Side-chain substitutions in a minibinder against 4-hydroxybenzoyl-CoA thioesterase

The starting design is an 87-residue minibinder that sits along an exposed strand of its target, 4-hydroxybenzoyl-CoA thioesterase from Alphaproteobacteria. Every structure and every verdict on binding here comes from computation rather than measurement.

Target sequence: MLEYSVSFGDCDPAGIVFYPRTYAWFDRAFHDWLRNFGGHGKICQTLGAVGIGLLEAKAQFRRPMRDGDRLRIALSIEEWGRKTLRLGYEITVAGEVAAVGGELRGLFTPAGDAIVASDIEVLRKLLGEDG

Starting binder sequence: GRYRGRIVAEEEEDEPGVFTQTERIHYLDGDGRITPAPPGPPSDIPTLNPDGTVTQEMDVDSIDSLFNDPAVIEFVRTASRILRAAR

Co-folded model of the target and the binder:
């Protein structure tokens, strides 16, 4: 759970959040979750990876968010695929859903001078997400 | 290292006032391998595809930074809207 107070700098002149800001908030929530395991850098060092990178991001905007709103951003794991992690996000304001989102991420590891998407199981186990 | 990606973006109105935006990235190789970006700059001209999606090339310095920069995200979404509106 990440909390964030909307500032005027997040908004258009009418005080309504400029929708692309939400993707930065999802990414921040993801990295905040990873901090419980030492953070992205340490996790990648442990796994021999270059990154837990994005393949897809999406958001559904259900109602406007405004200057001064206090956001609660919840992260959930929707699915562990073979090579991917699907994440869900929900943004609430005063208990009501304003936006929902999702990300698809892969575990990218070196292969010669290239990088490849590897099986995600080593990440799943490291995060204690045995299933 | 520096890597080249192709971002494909779309927007769909699910109901009046409710929008879903989706963004996918395909790296240069396209088969799960990501090779170093070739010399020279990427095409920075967004393209409206026949299926209504918008494609934008870009380079990133690391794989984990592509979508953690709000300015990059804003640029892709703005370009997508402009190109769709110009159609």
């Amino acid at each position: 759970m990440l909390e964030y107070s909307v500032s005027f700098g997040d908004c258009d002149p009418a005080g309504i959040v400029f929708y692309p800001r939400t993707y930065a908030w999802f990414d921040r929530a993801f990295h905040d979750w990873l901090r419980n395991f030492g953070g992205h850098g340490k996790i990648c060092q442990t796994l021999g990876a270059v990154g837990i990178g994005l393949l897809e991001a999406k958001a559904q905007f259900r109602r406007p968010m405004r200057d001064g709103d206090r956001l609660r951003i919840a992260l959930s794991i929707e699915e562990w695929g073979r090579k991917t992690l699907r994440l869900g996000y929900e943004i609430t304001v005063a208990g009501e859903v304003a936006a929902v989102g999702g990300e698809l991420r892969g575990l990218f590891t070196p292969a010669g001078d290239a990088i490849v998407a590897s099986d995600i199981e080593v990440l799943r186990k490291l995060l204690g997400e045995d299933g | 290292g520096r890597y080249r990606g192709r971002i494909v973006a779309e927007e769909e109105e699910d109901e009046p006032g409710v929008f879903t935006q989706t963004e996918r990235i395909h790296y240069l190789d396209g088969d799960g391998r990501i090779t170093p970006a070739p010399p020279g700059p990427p095409s920075d001209i967004p393209t409206l595809n026949p299926d209504g999606t918008v494609t934008q090339e870009m380079d990133v310095d690391s794989i984990d930074s592509l979508f953690n920069d709000p300015a990059v995200i804003e640029f892709v979404r703005t370009a997508s809207r402009i190109l769709r509106a110009a159609r």

The binder's second strand pairs with the target's through backbone hydrogen bonds, joining binder Phe19, Gln21, Glu23 and Ile25 to target Phe61, Ala59, Ala57 and Leu55, respectively. Binder loops bring Ile34, Ile63 and Phe67 onto a hydrophobic patch formed by target Leu54, Phe108 and Ile115. The binder's helix rests near target Phe18, Pro20 and Tyr23. Each candidate is built from the best design so far, the current lead.

1. With arginine 24 to alanine and arginine 77 to valine, the binder likely ranks far below the current lead, here the starting design. In the lead, strand residue Arg24 lies against target Glu56, and helix residue Arg77 hydrogen-bonds to target Tyr23. Short nonpolar side chains offer neither the reach nor the polarity of arginine, which may explain the decline. The candidate has no reliable pose, so its contacts are unknown.

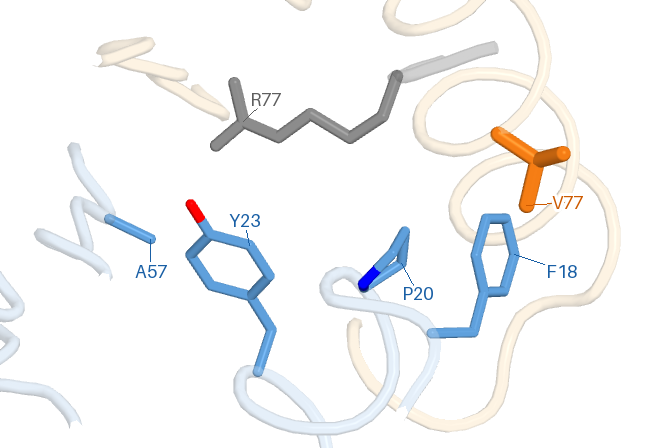
Arginine 77 to valine, overlaid on the earlier pose near target Phe18, Pro20 and Tyr23, with the old side chain gray, the new one orange and target residues blue. In every panel, a dashed line is a polar contact in that particular model; some don't hold up in repeat predictions, and the text doesn't count them.

2. The candidate carrying isoleucine 25 to glutamate and isoleucine 63 to leucine is set against the current lead, and its predicted binding is far inferior. Binder Ile25 normally pairs with the backbone of target Leu55, while loop residue Ile63 meets target Phe108. A charge beside the target's leucines is plausibly costly, but the modelled placement is too uncertain to show what either substitution does.

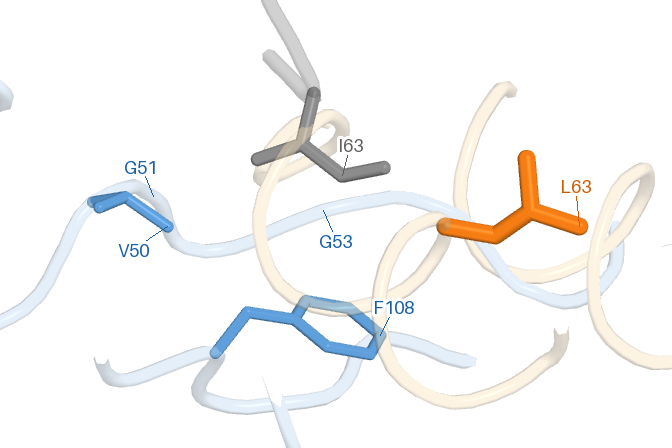
Isoleucine 63 to leucine, overlaid on the earlier pose beside target Val50, Gly51, Gly53 and Phe108.

3. Consider tyrosine 3 to phenylalanine and arginine 24 to lysine. Relative to the current lead, predicted affinity is neither appreciably raised nor lowered. Lys24 keeps a long, positive side chain against target Glu56, which may be all this position needs. On the first strand, Phe3 only grazes target Ile115, where the tyrosine packs. The starting design remains the lead.

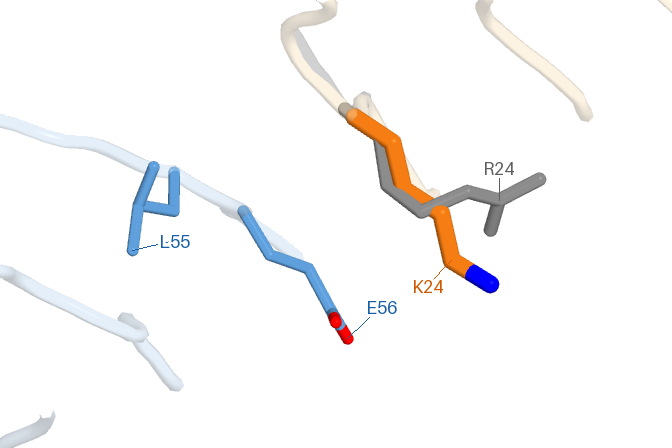
Arginine 24 to lysine beside target Leu55 and Glu56.

4. Changing threonine 22 to methionine and aspartate 64 to glutamine is predicted to hurt binding severely. The lead's Thr22 lies across target Glu56 and Lys58, and its loop residue Asp64 just reaches target His40. Methionine puts a longer, nonpolar chain between charged neighbors, and glutamine removes a negative charge. Either could be responsible, as no dependable pose emerges.

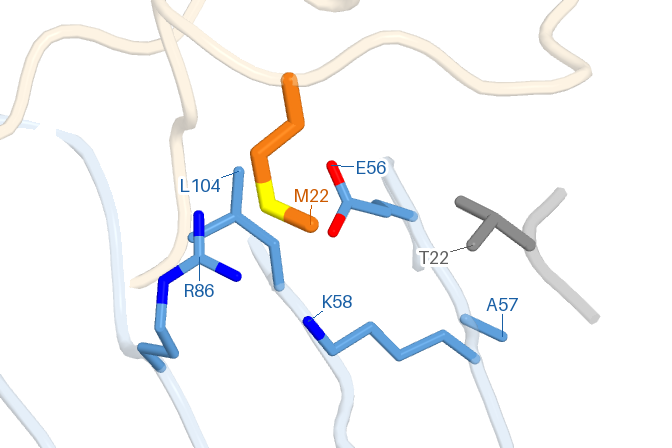
Threonine 22 to methionine, overlaid on the earlier pose near target Glu56, Ala57 and Lys58.

5. With tyrosine 27 to leucine and serine 80 to threonine, the binder likely ranks far above the current lead. Loop residue 27 gives up its hydrogen bond to the backbone of target Leu54 and makes no lasting contact in its place. In the helix, Thr80 reaches target Tyr19, where serine has no steady partner. Binder Ile25 also settles onto target Leu54, and binder Ile63 onto target Gly53. The added methyl group and this repacking may both contribute. The candidate becomes the lead.

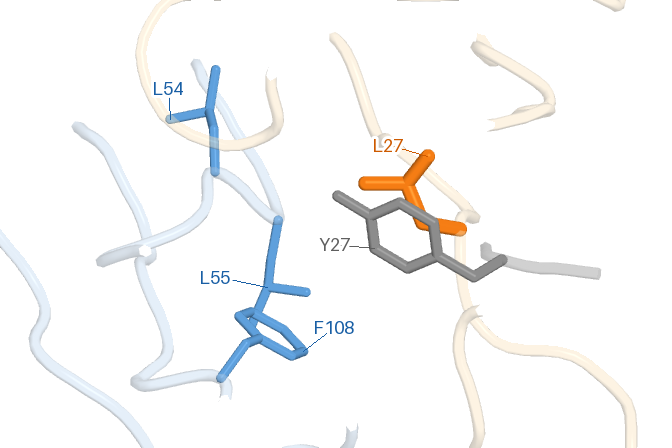
Tyrosine 27 to leucine near target Leu54, Leu55 and Phe108.

6. Set against the current lead, the candidate with threonine 22 to valine and isoleucine 63 to proline shows inferior predicted binding. Val22 retains threonine's contacts with target Glu56 and Lys58. Pro63 preserves a backbone hydrogen bond to target Leu54 and contact with target Phe108 and Ile115, but no longer covers target Gly51 and Gly53. Glycines leave room for a partner's side chain, and proline may fill it poorly. Neighboring binder Asp64 also stops packing against target His31.

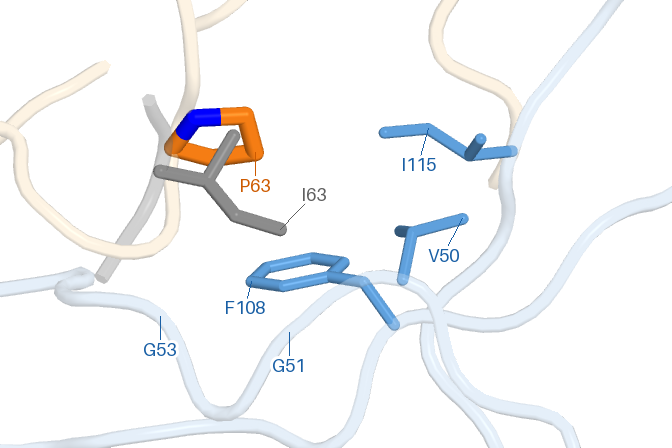
Isoleucine 63 to proline among target Gly51, Gly53, Phe108 and Ile115.

7. Consider glutamate 23 to valine and leucine 66 to valine. Predicted affinity is raised relative to the current lead. Binder Val23 loses glutamate's hydrogen bond to target Tyr23 but still packs against that ring and pairs with target Ala57, while binder Gln21 takes up a hydrogen bond to the tyrosine. In the loop, Val66 touches target Leu54 as leucine does. Valine favors strands and avoids burying a charge, a possible reason for the gain at position 23, although neither substitution is tested alone. Both are carried forward.

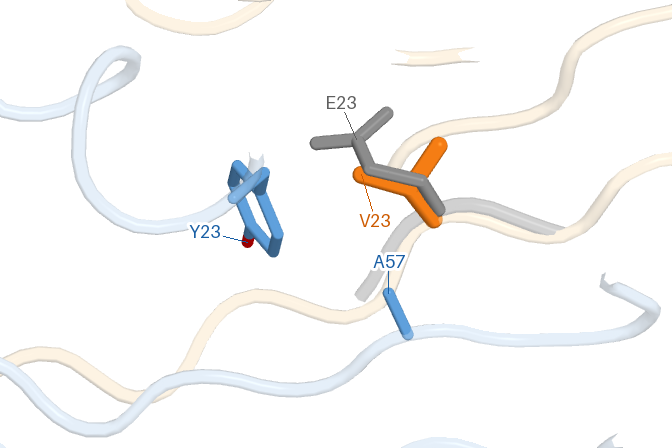
Glutamate 23 to valine beside target Tyr23 and Ala57.

8. Changing glycine 32 to proline and asparagine 68 to tyrosine hurts predicted binding. Both loop residues acquire contacts. Pro32 forms a backbone hydrogen bond with target Ala117, which glycine merely brushes, and Tyr68 trades a hydrogen bond to target Asp27 for one to the backbone of target Ala24, packing against both. However, binder Asp64 loses its hold on target His31, and binder Ile25 its packing against target Leu55. The new contacts may come at the expense of more useful ones.

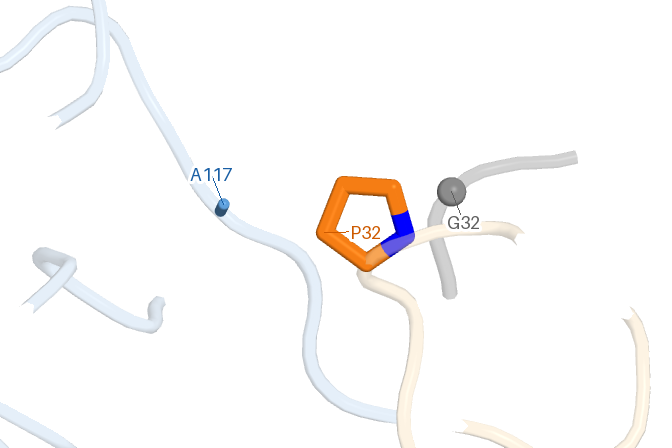
Glycine 32 to proline near target Ala117, with the old binder overlaid on the new pose.

9. With glutamine 21 to lysine and isoleucine 34 to phenylalanine, the binder likely ranks below the current lead. Lys21 keeps its pairing with target Ala59 and reaches target Tyr19, but loses glutamine's side-chain hydrogen bond and packing with target Tyr23. Phe34 meets target Phe108 and Ile115 just as isoleucine does. The backbone bond from binder Phe19 to target Phe61 also disappears, suggesting that the end of the paired strand loosens.

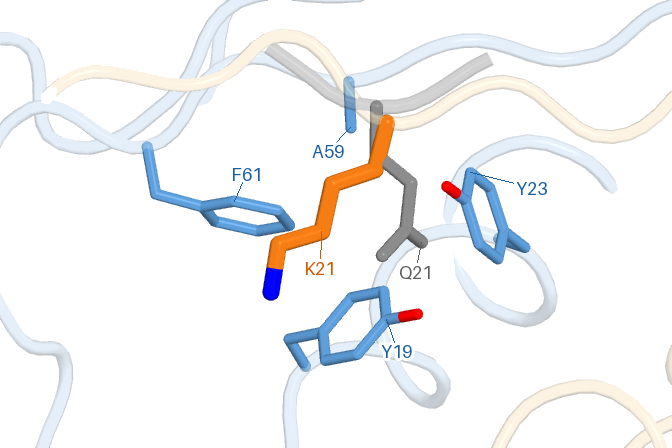
Glutamine 21 to lysine among target Tyr19, Tyr23, Ala59 and Phe61.

10. The candidate with isoleucine 25 to valine and isoleucine 73 to phenylalanine is set against the current lead, and their predicted binding is essentially indistinguishable. Val25 retains the strand pairing and contact with target Leu54 but sheds its packing against target Leu55. On the helix, Phe73 spreads from target Pro20 onto target Phe18 and Arg21. Gain and loss may cancel, or both may be minor. The lead stands.

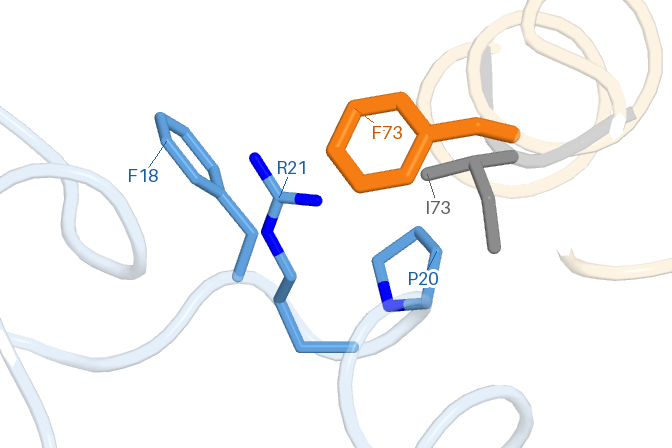
Isoleucine 73 to phenylalanine beside target Phe18, Pro20 and Arg21.

11. Consider aspartate 14 to threonine and aspartate 64 to glutamate. Predicted affinity stays about level with the current lead. Thr14, on the first strand, still hydrogen-bonds to target Gln60. Glu64 keeps aspartate's charge, its backbone bonds to target His31 and Arg105, and its packing against target His31 and His40. A new salt bridge from binder Glu15 to target Arg62 brings no evident net gain, and neither substitution is kept.

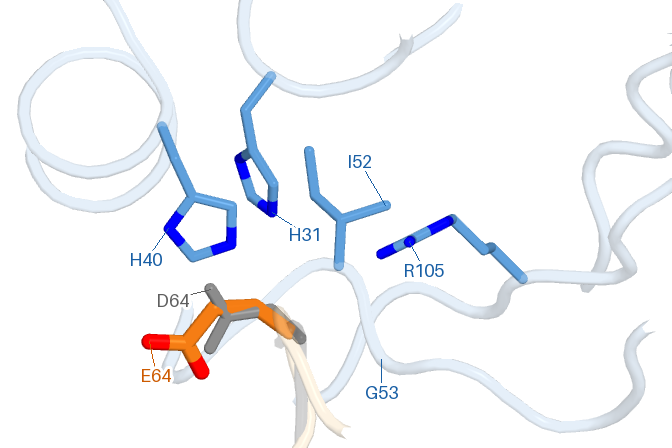
Aspartate 64 to glutamate among target His31, His40 and Arg105.

12. Changing threonine 55 to serine and aspartate 61 to glutamate is predicted to help binding. Neither position, one in the fourth strand and one in a loop, touches the target steadily before or after. Elsewhere, binder Asp64 gains a hydrogen bond to target His31 and binder Pro36 meets target Asp113. The effect may be indirect, and the contacts do not establish its cause. This candidate becomes the lead.

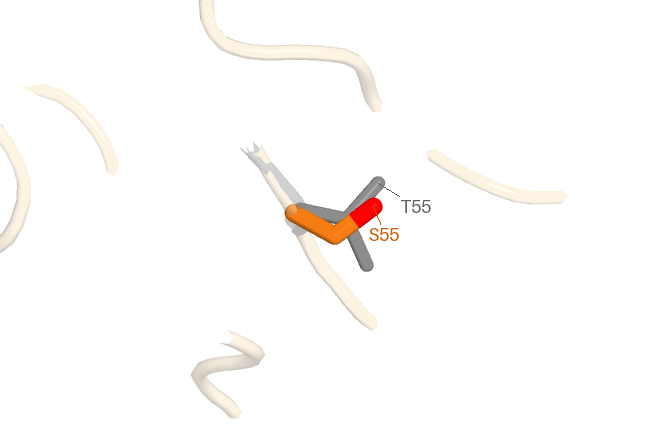
Threonine 55 to serine, with no target residue close enough to draw.

13. With phenylalanine 19 to leucine and isoleucine 34 to phenylalanine, the binder likely ranks below the current lead. Leu19 lacks the backbone bond to target Phe61 and only skims that end of the strand. Phe34 again preserves isoleucine's contacts, while adjacent binder Arg33 loses a hydrogen bond to target Ala111. Both candidates containing Phe34 decline, so its bulk is suspect, but each also alters the paired strand.

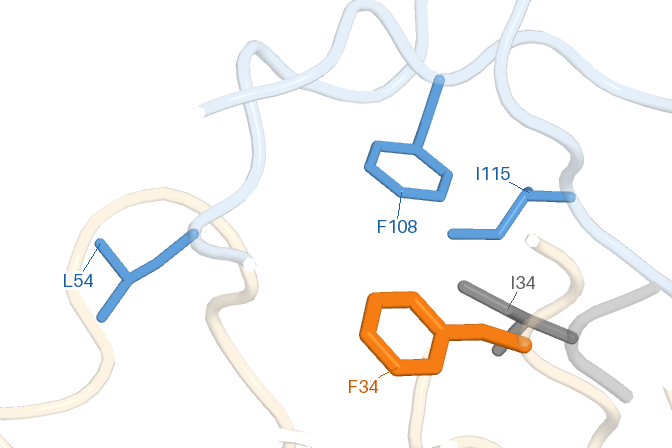
Isoleucine 34 to phenylalanine near target Leu54, Phe108 and Ile115.

14. Against the current lead, the candidate with glycine 17 to valine and threonine 20 to phenylalanine is computed to be an inferior binder. Loop residue 17 remains at the fringe near target Phe61. Phe20 rests on target Gln60, whereas threonine rests on target Lys58. Binder Asp14 loses its hydrogen bond to target Gln60, and binder Gln21 loses contacts with target Tyr23. The ring may crowd this polar face, or valine may strain a turn suited to glycine.

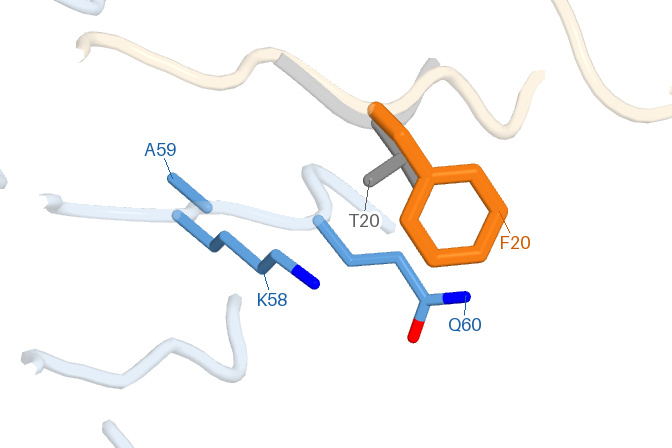
Threonine 20 to phenylalanine beside target Lys58, Ala59 and Gln60.

15. Consider glutamate 15 to aspartate and threonine 22 to serine. Predicted affinity is about the same as the current lead's. Position 15 has no steady target partner in either form. The smaller Ser22 touches target Lys58 but no longer Glu56, which also loses its salt bridge with binder Arg24. A new hydrogen bond from binder Thr20 to target Gln60 may compensate. The lead is retained.

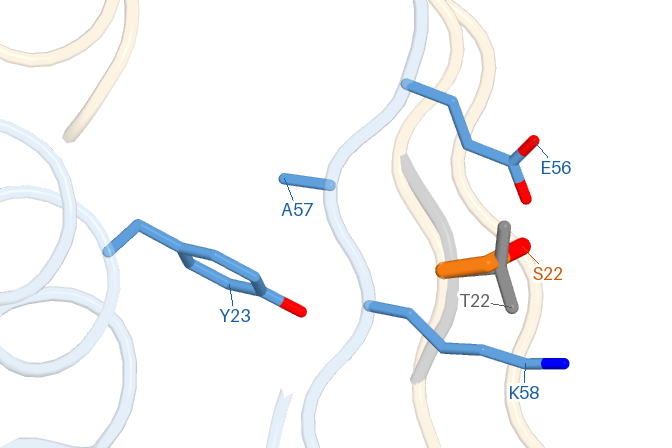
Threonine 22 to serine near target Glu56, Ala57 and Lys58.

16. Changing serine 65 to alanine and phenylalanine 67 to tyrosine greatly hurts predicted binding. Alanine cannot make serine's hydrogen bond to target Asp27. The lead's Phe67 nestles among target Tyr23, Leu54 and Ala57, whereas Tyr67 keeps only the first of these contacts. The loop thus loses a hydroxyl beside an acid and gains one in hydrophobic surroundings, and either change could be costly.

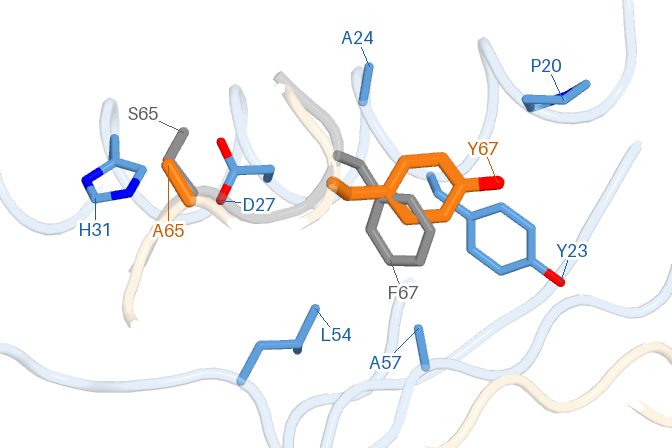
Serine 65 to alanine and phenylalanine 67 to tyrosine near target Tyr23, Asp27, Leu54 and Ala57.

The best design overall is candidate 12, which carries Val23, Leu27, Ser55, Glu61, Val66 and Thr80. It is predicted to bind far better than the starting design, with a confidently modelled interface.

Final binder sequence: GRYRGRIVAEEEEDEPGVFTQTVRIHLLDGDGRITPAPPGPPSDIPTLNPDGTVSQEMDVESIDSVFNDPAVIEFVRTATRILRAAR

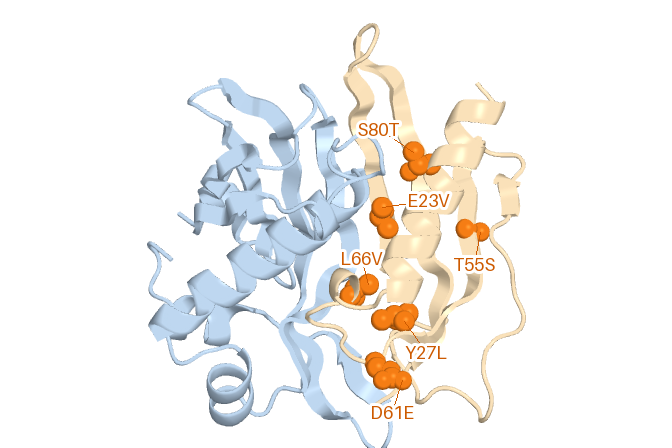
The final complex, with the target pale blue, the binder pale orange and side chains that differ from the start as orange spheres.

The predictions favor a binder whose residues 19 to 25 pair with the target's exposed strand, though the paired substitutions make each individual preference an inference. On that binder strand, they favor phenylalanine at 19, glutamine at 21 and valine at 23, with the latter two against target Tyr23, and a branched hydrophobic residue at 25. The face toward target Glu56, Lys58 and Gln60 suits small polar residues at 20 and 22 and a positive one at 24.

In the binder's loops, the predictions favor isoleucines at 34 and 63 against target Phe108, and valine at 66 and phenylalanine at 67 against target Leu54. Beside these belong an acidic residue at 64, near target His31 and His40, and serine at 65 for target Asp27. The helix accommodates isoleucine or phenylalanine at 73, by target Pro20, and retains arginine at 77. Changes to avoid are those accompanying predicted declines: charge at 21 or 25, extra bulk at 20, 22, 34 or 68, proline at 32 or 63, and a hydroxyl removed at 65 or added at 67.